Recognition of an XRE family regulator by a helical minibinder

A surface that mixes carboxylates, nonpolar patches and exposed backbone is difficult to bind, because a partner must cover the hydrocarbon while compensating the polar groups for the water they lose. An XRE family transcriptional regulator from Pseudomonadota posed this problem for a 67-residue minibinder. All structures and binding effects described here were computed, and none has been tested by experiment.

Target sequence: MSVLIKTVAEHWEFVSPLVRKPKSEDDYDCLVRAVDELLEITGDDESHPLMSLVDIIGDWIEEWDHTHHPMAQASGEEVLGYMMREHGLTQSDLPGVGTQSVVSEILSGKRKLNLRQIRWLAERFNVPIDVFT

Starting binder: MSKSEEIIKSVKELIKEGKLNKEELRRIASQFEGIDKIIMLQIAYNEAKEIKKKKAGRIYRAFLREL

A model of the two together, with the target as the first chain:
């Protein structure tokens, strides 16, 4: 047995209550509180030794959130309508998407945005591409 | 500049400065209702993910569970 494995085995009892995948909402709540406390210790130091623990627990929390607490999402077409309102744009003001009739069909749901249109919109509105996907 | 544009700018700055916390997220989210809140959350989450993925989960949880 390596010195590393022996050392881990000797200390495992102190960390194992935290280093496990959640099996209930109570487990998840515990992990969320733990990550919040760990982030208070690490602050903005991304090289902090505890950041690897934050990553492990954070991945388990994220998996639980997406499975058990899915966020409601607006479609790319709904986001487009929002952005047009916020920027005062008409259906004729989106050359990278298409003509007024193409934009109208997208906003009504008769047509979906394609990747080229999404890339143009993300650049036009200075937001990440995933905002529209 | 619209209210939404000011808020998005503020979120980006707070994320880059490492100053985005639950209290600020709750304050920001309370200014929106209905589909606009969902869209704002979607924008804020994806902005955070582009800058610091580990902090994006905090935004997700604050908007989903607190608001």

Initially, binder helix 3 lay against target Ala74, Val79, Tyr82, Pro128 and Val131, while helix 4 faced several target aspartates and the loop around target Met71. Each mutant was made from, and compared with, the current lead, meaning the best design up to that point. Target residues are labelled as such; all others belong to the binder.

Mutant 1. Ile38→Asp was predicted to impair binding. Isoleucine had rested against target Ala72 and Gln73, whereas aspartate only grazed the alanine. The binder shifted, losing the salt bridges of Lys54 and Lys55. A short, charged side chain was probably ill suited to covering this loop.

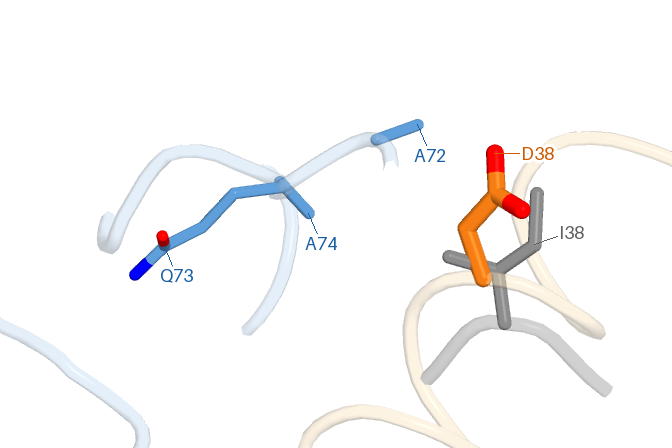
Ile38→Asp beside target Ala72, Gln73 and Ala74, with the old side chain gray, the new one orange and target residues blue. Dashes in these pictures mark polar contacts in a single prediction; a bond that most other predictions lack is treated as absent in the text.

Mutant 2. Asn46→Glu + Lys54→Arg was predicted to improve binding and became the current lead. Arginine kept lysine's contacts with target Met51 and Asp55, adding a salt bridge to target Glu46 and packing against target Val54. Binder Glu46 retained asparagine's packing but brought negative charge near target Asp130, and Lys55 lost its bridge to target Asp44. The broad guanidinium group plausibly outweighed these costs, although neither mutation was tried alone.

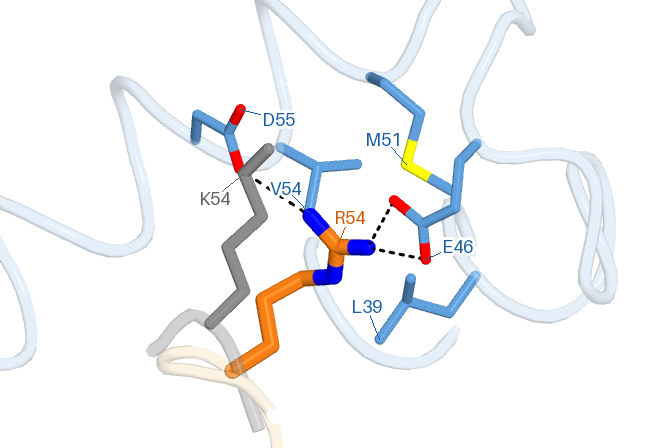
Lys54→Arg among target Glu46, Met51, Val54 and Asp55.

Mutant 3. For Phe32→Glu + Gln42→Asn, the prediction was impaired binding. Glutamine had hydrogen-bonded to the backbone of target Ala74 and Val131; the shorter asparagine bonded to target Ala72 and Ala74 instead. Glu32 replaced a marginal contact to target Tyr82 with a like charge near target Glu86. Lost reach, repulsion or both could have been responsible.

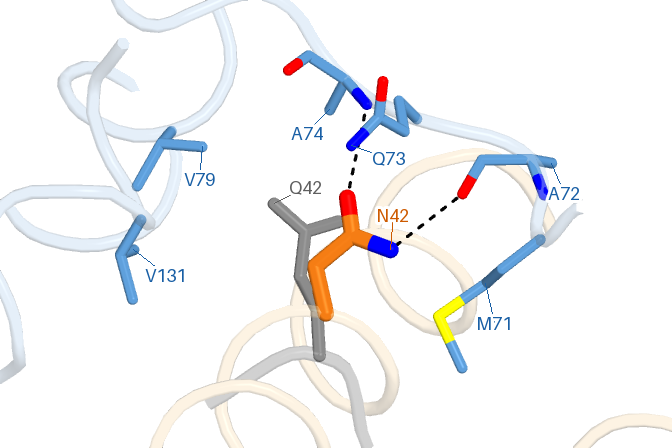
Gln42→Asn with target Ala72, Gln73, Ala74 and Val131.

Mutant 4. Lys55→Arg improved predicted binding and was carried forward. Lysine had no persistent partner in the current lead, but arginine lay against target Leu39 and hydrogen-bonded to the backbone of target Gly43. Since the charge was unchanged, reach and hydrogen-bonding geometry were the likely advantages.

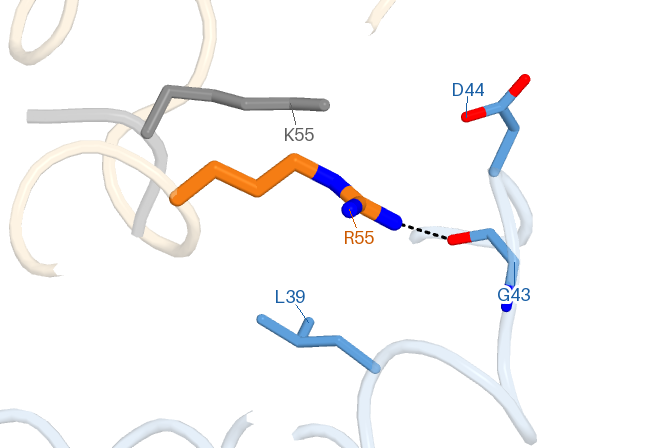
Lys55→Arg near target Leu39, Gly43 and Asp44.

Mutant 5. Gln42→Ala + Arg54→Tyr was predicted to impair binding severely. Alanine gave up glutamine's hydrogen bonds to the target backbone. Tyrosine packed against target Leu39, Met51 and Val54 and hydrogen-bonded to target Glu46, but could not replace arginine's salt bridges. Arg55 also lost its bond to target Gly43, so the damage may have had several sources.

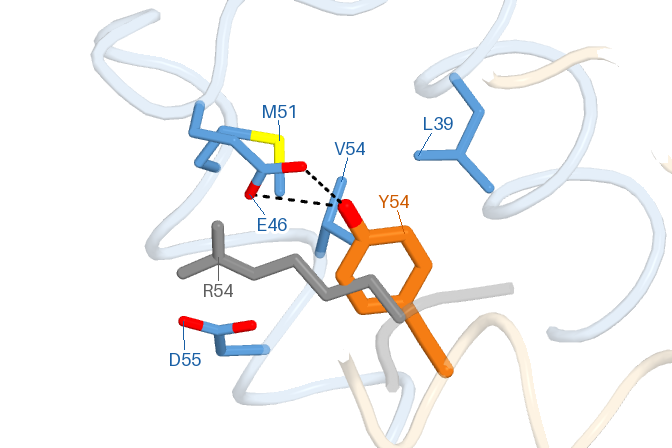
Arg54→Tyr in the double mutant, with target Leu39, Glu46, Met51, Val54 and Asp55.

Mutant 6. On its own, Arg54→Tyr impaired predicted binding. The ring covered the same nonpolar residues, but the bridges to target Glu46 and Asp55 were gone, suggesting that packing could not substitute for charge pairing. The penalty was smaller than in mutant 5, which implied that removing Gln42 had carried its own cost.

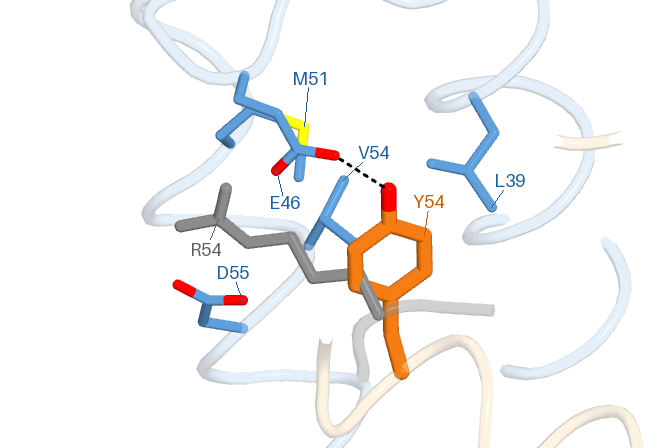
Arg54→Tyr alone, with target Leu39, Glu46, Met51, Val54 and Asp55.

Mutant 7. Ile38→Leu left predicted binding essentially unchanged and was not retained. Leucine preserved the packing against target Ala72 and Gln73 and also reached target Ala74. The loop apparently accepted either branching pattern in an aliphatic side chain of this size.

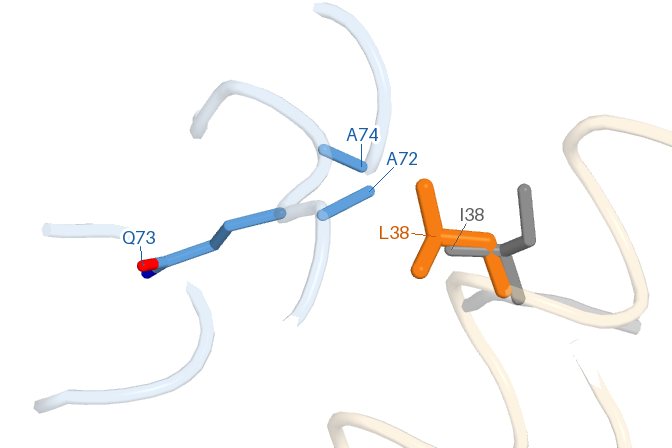
Ile38→Leu beside target Ala72, Gln73 and Ala74.

Mutant 8. The charge reversal Arg61→Glu was predicted to impair binding greatly. Contact with target Val32 survived, but the salt bridge to target Asp65 did not. Positive charge therefore seemed to be a large part of what arginine offered this acidic region.

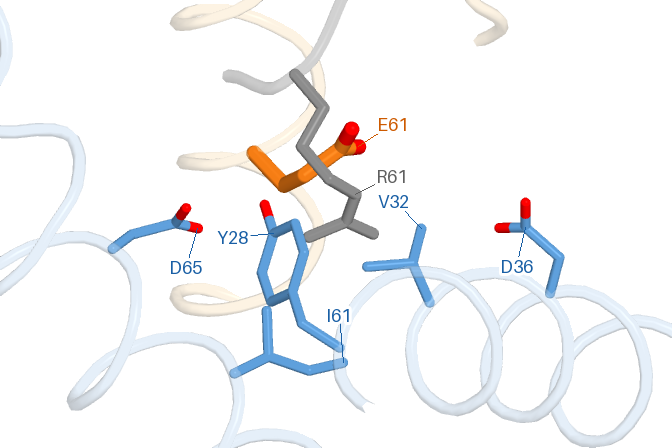
Arg61→Glu with target Val32, Asp36 and Asp65.

Mutant 9. With Arg61→Tyr + Leu67→Asp, modelled binding was severely impaired. Tyrosine still touched target Val32 but lacked the bridge to target Asp65, and aspartate lost leucine's faint contact with target Met71 and Ala72. Tyr60 also ceased to bond to the backbone of target His69. The missing bridge fitted mutant 8, although the share of each mutation remained unresolved.

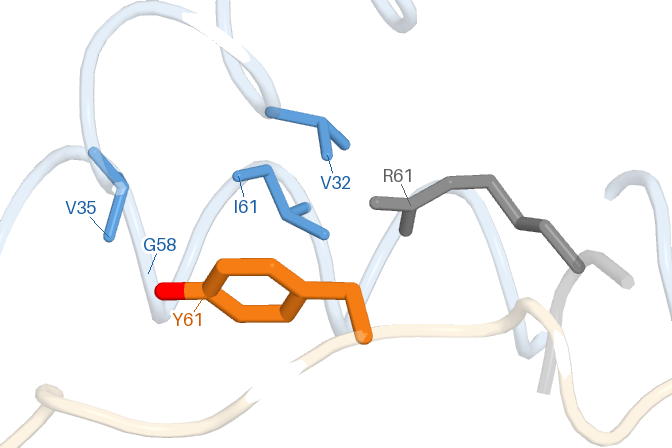
Arg61→Tyr near target Val32, Val35 and Ile61, with the old binder superimposed on the new pose.

Mutant 10. Met40→Phe + Arg54→His was predicted to impair binding. Phenylalanine did not maintain methionine's contact with target Tyr82. Histidine, shorter than arginine and mostly neutral, offered a hydrogen bond to target Asp55 in place of the salt bridges. Either loss could have mattered, and a new bridge from Lys53 to target Glu62 evidently did not compensate.

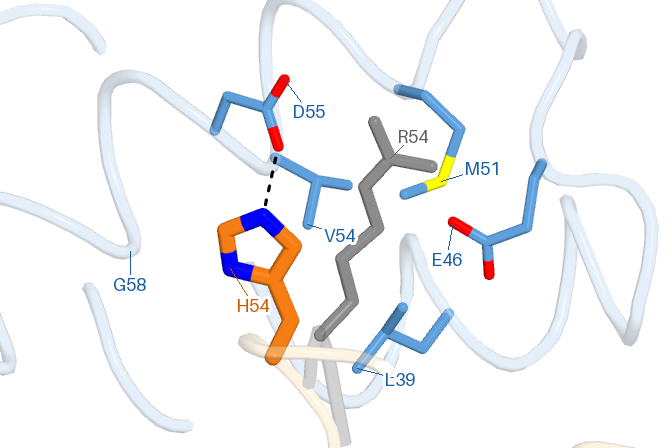
Arg54→His among target Leu39, Glu46, Val54 and Asp55.

Mutant 11. Tyr60→Trp + Arg61→Met greatly impaired predicted binding. Tyrosine had nestled against target Asp65, His66 and Met71 while bonding to the backbone of target His69 and Met71; tryptophan made no lasting contact. Methionine touched target Asp65 and Met71 but could form no salt bridge. Both losses probably contributed, but they were not separated.

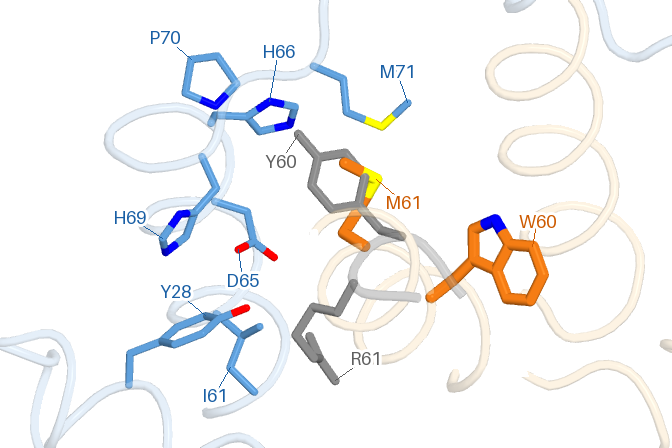
Tyr60→Trp + Arg61→Met with target Asp65, His66, His69 and Met71.

Mutant 12. Met40→Lys was predicted to impair binding severely. Methionine had leaned on target Tyr82, whereas the mutant could not be placed reliably on the target, leaving its contacts unknown. The cost of burying a charge in a nonpolar setting was one possible cause.

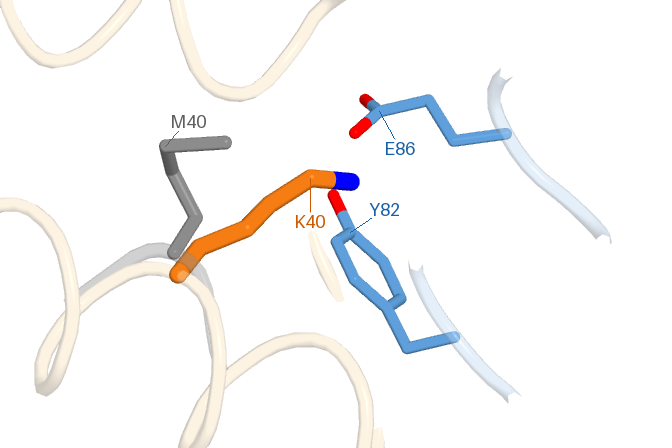
Met40→Lys with target Tyr82 and Glu86.

Mutant 13. The isomeric exchange Ile39→Leu caused a large impairment in computed binding. Both side chains contacted target Ala74, Val79 and Tyr82, but Ile35 lost its packing against target Ala74 and Glu78, as did Glu5 against target His87. Isoleucine's shape may have helped seat the helix, though the contacts explained the size of the effect poorly.

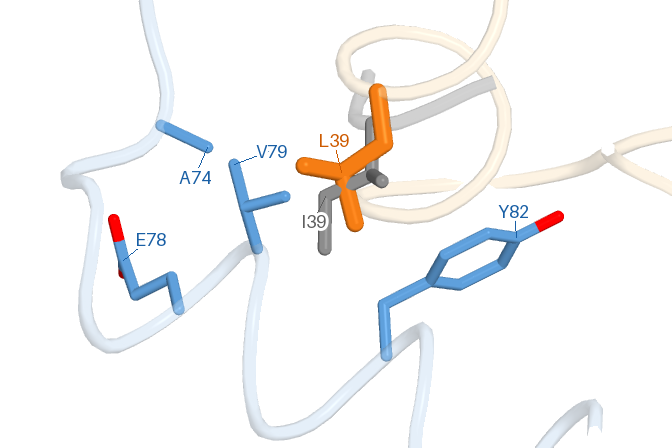
Ile39→Leu among target Ala74, Glu78, Val79 and Tyr82.

Mutant 14. Ala44→Phe was predicted to improve binding and entered the current lead. Neither side chain consistently touched the target, and Ser2 lost contact with target His87. The interface thus offered no explanation; better packing within the binder was a possibility.

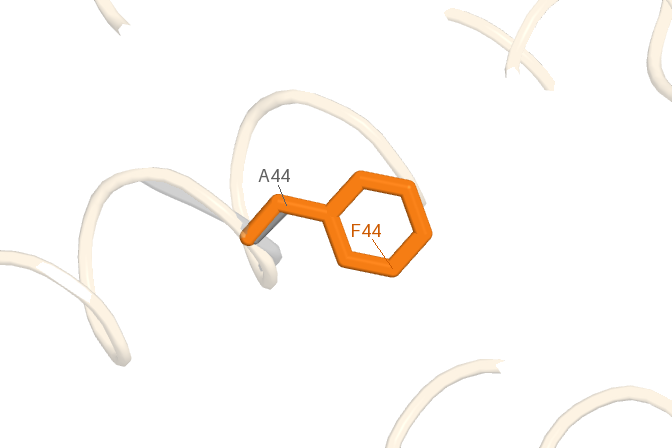
Ala44→Phe, with no target residue near enough to draw.

Mutant 15. Ile28→Val impaired modelled binding. This helix 2 position had no stable target partner before or after, yet the salt bridge from Arg58 to target Asp36 disappeared. Shortening the side chain may have acted indirectly, through the binder's fold.

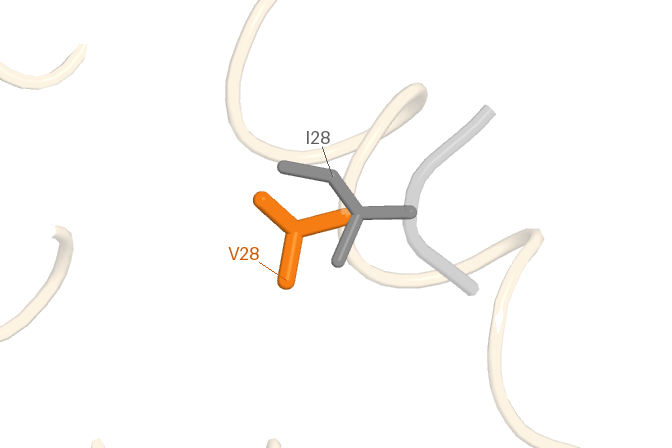
Ile28→Val, with no target residue within drawing range.

Mutant 16. Phe63→Tyr + Leu64→Phe was predicted to impair binding. Tyr63 left target Met71 and only brushed target Asp36, while Phe64 kept target Met71 but lost target His69. The binder moved, gaining some contacts but separating Arg54 from target Val54. The added bulk perhaps altered how helix 4 sat.

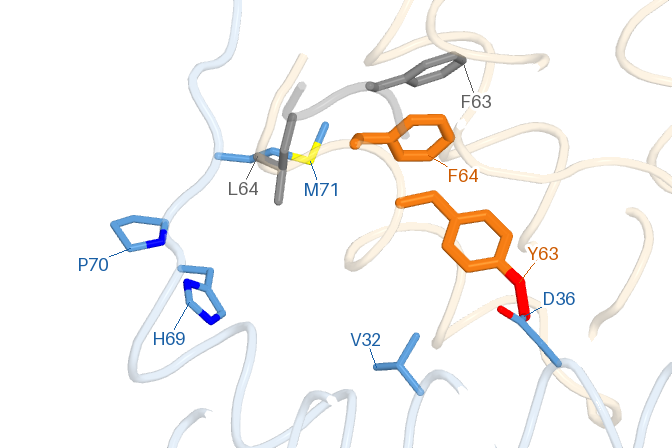
Phe63→Tyr + Leu64→Phe near target Asp36, His69 and Met71.

Mutant 17. Gln31→Leu + Phe63→Leu improved predicted binding, and both mutations were kept. Position 31 had no regular target contact in either form, and Leu63 merely skimmed target Met71, where phenylalanine had packed. Tyr45 gained contact with target His66, but salt bridges to target Asp36 and Asp44 were lost. These mixed changes did not clearly account for the gain or assign it to either mutation.

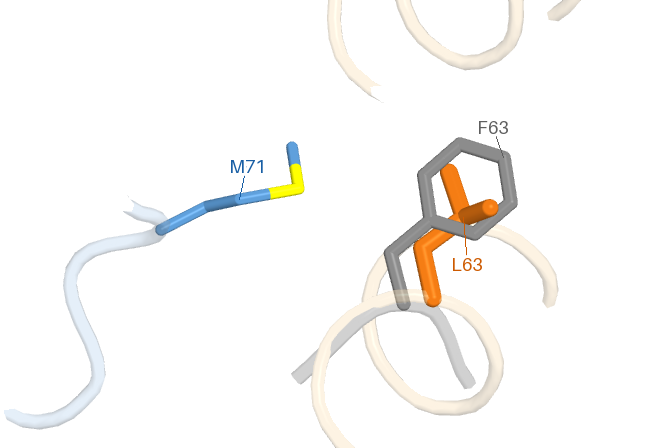
Phe63→Leu beside target Met71.

Mutant 18. For Ile38→Trp, binding was predicted to be greatly impaired. Isoleucine had covered target Ala72, Gln73 and Ala74, whereas tryptophan scarcely met the first of these. Ile43 also exchanged target Val131 for target Val79 and Tyr82. The indole was probably too large to lie along the loop without disturbing its neighbours.

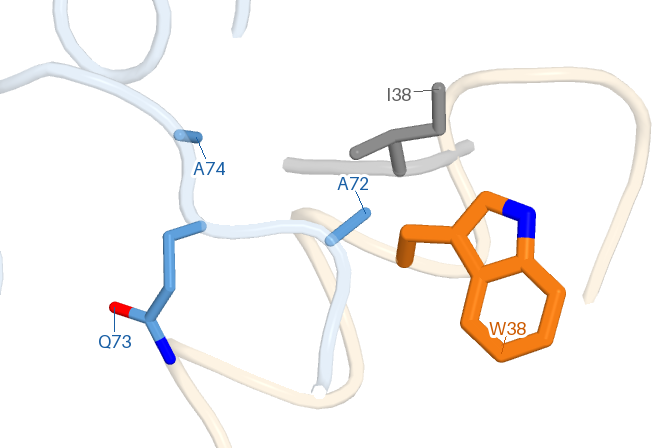
Ile38→Trp beside target Ala72, Gln73 and Ala74.

The best design overall was mutant 17, which carried Gln31→Leu + Ala44→Phe + Asn46→Glu + Lys54→Arg + Lys55→Arg + Phe63→Leu. It was predicted to bind far better than the starting design, and its interface was modelled with confidence.

Final binder: MSKSEEIIKSVKELIKEGKLNKEELRRIASLFEGIDKIIMLQIFYEEAKEIKKRRAGRIYRALLREL

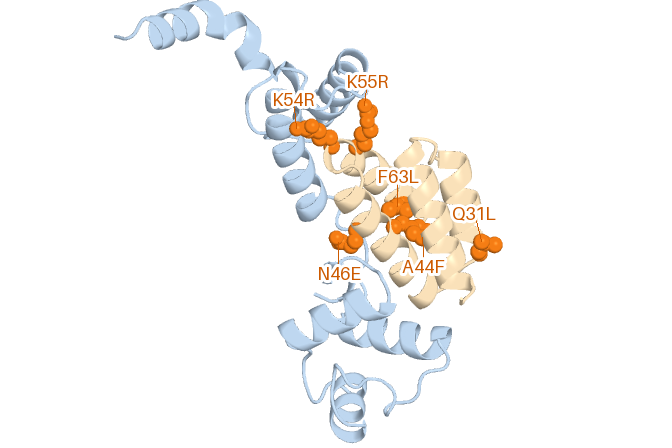
The final complex, with the target pale blue, the binder pale orange and side chains that differ from the start as orange spheres.

On helix 4, the predictions favored arginine at position 54 to bridge target Glu46 and Asp55, at 55 to reach target Leu39 and Gly43, and at 61 to pair with target Asp65. Tyr60 and Leu64 held the loop around target Met71, although each was varied only alongside another mutation. On helix 3, they favored a medium aliphatic residue at 38, isoleucine at 39 and methionine at 40 against target Tyr82, and glutamine at 42 to span the backbone of target Ala74 and Val131. Ile28, Phe44 and the Leu31 and Leu63 pair were preferred despite little or no target contact. The changes to avoid, by the same predictions, were removing positive charge at 54 or 61, placing aspartate or a bulky ring at 38, introducing lysine at 40, shortening 42 and altering the branching at 39.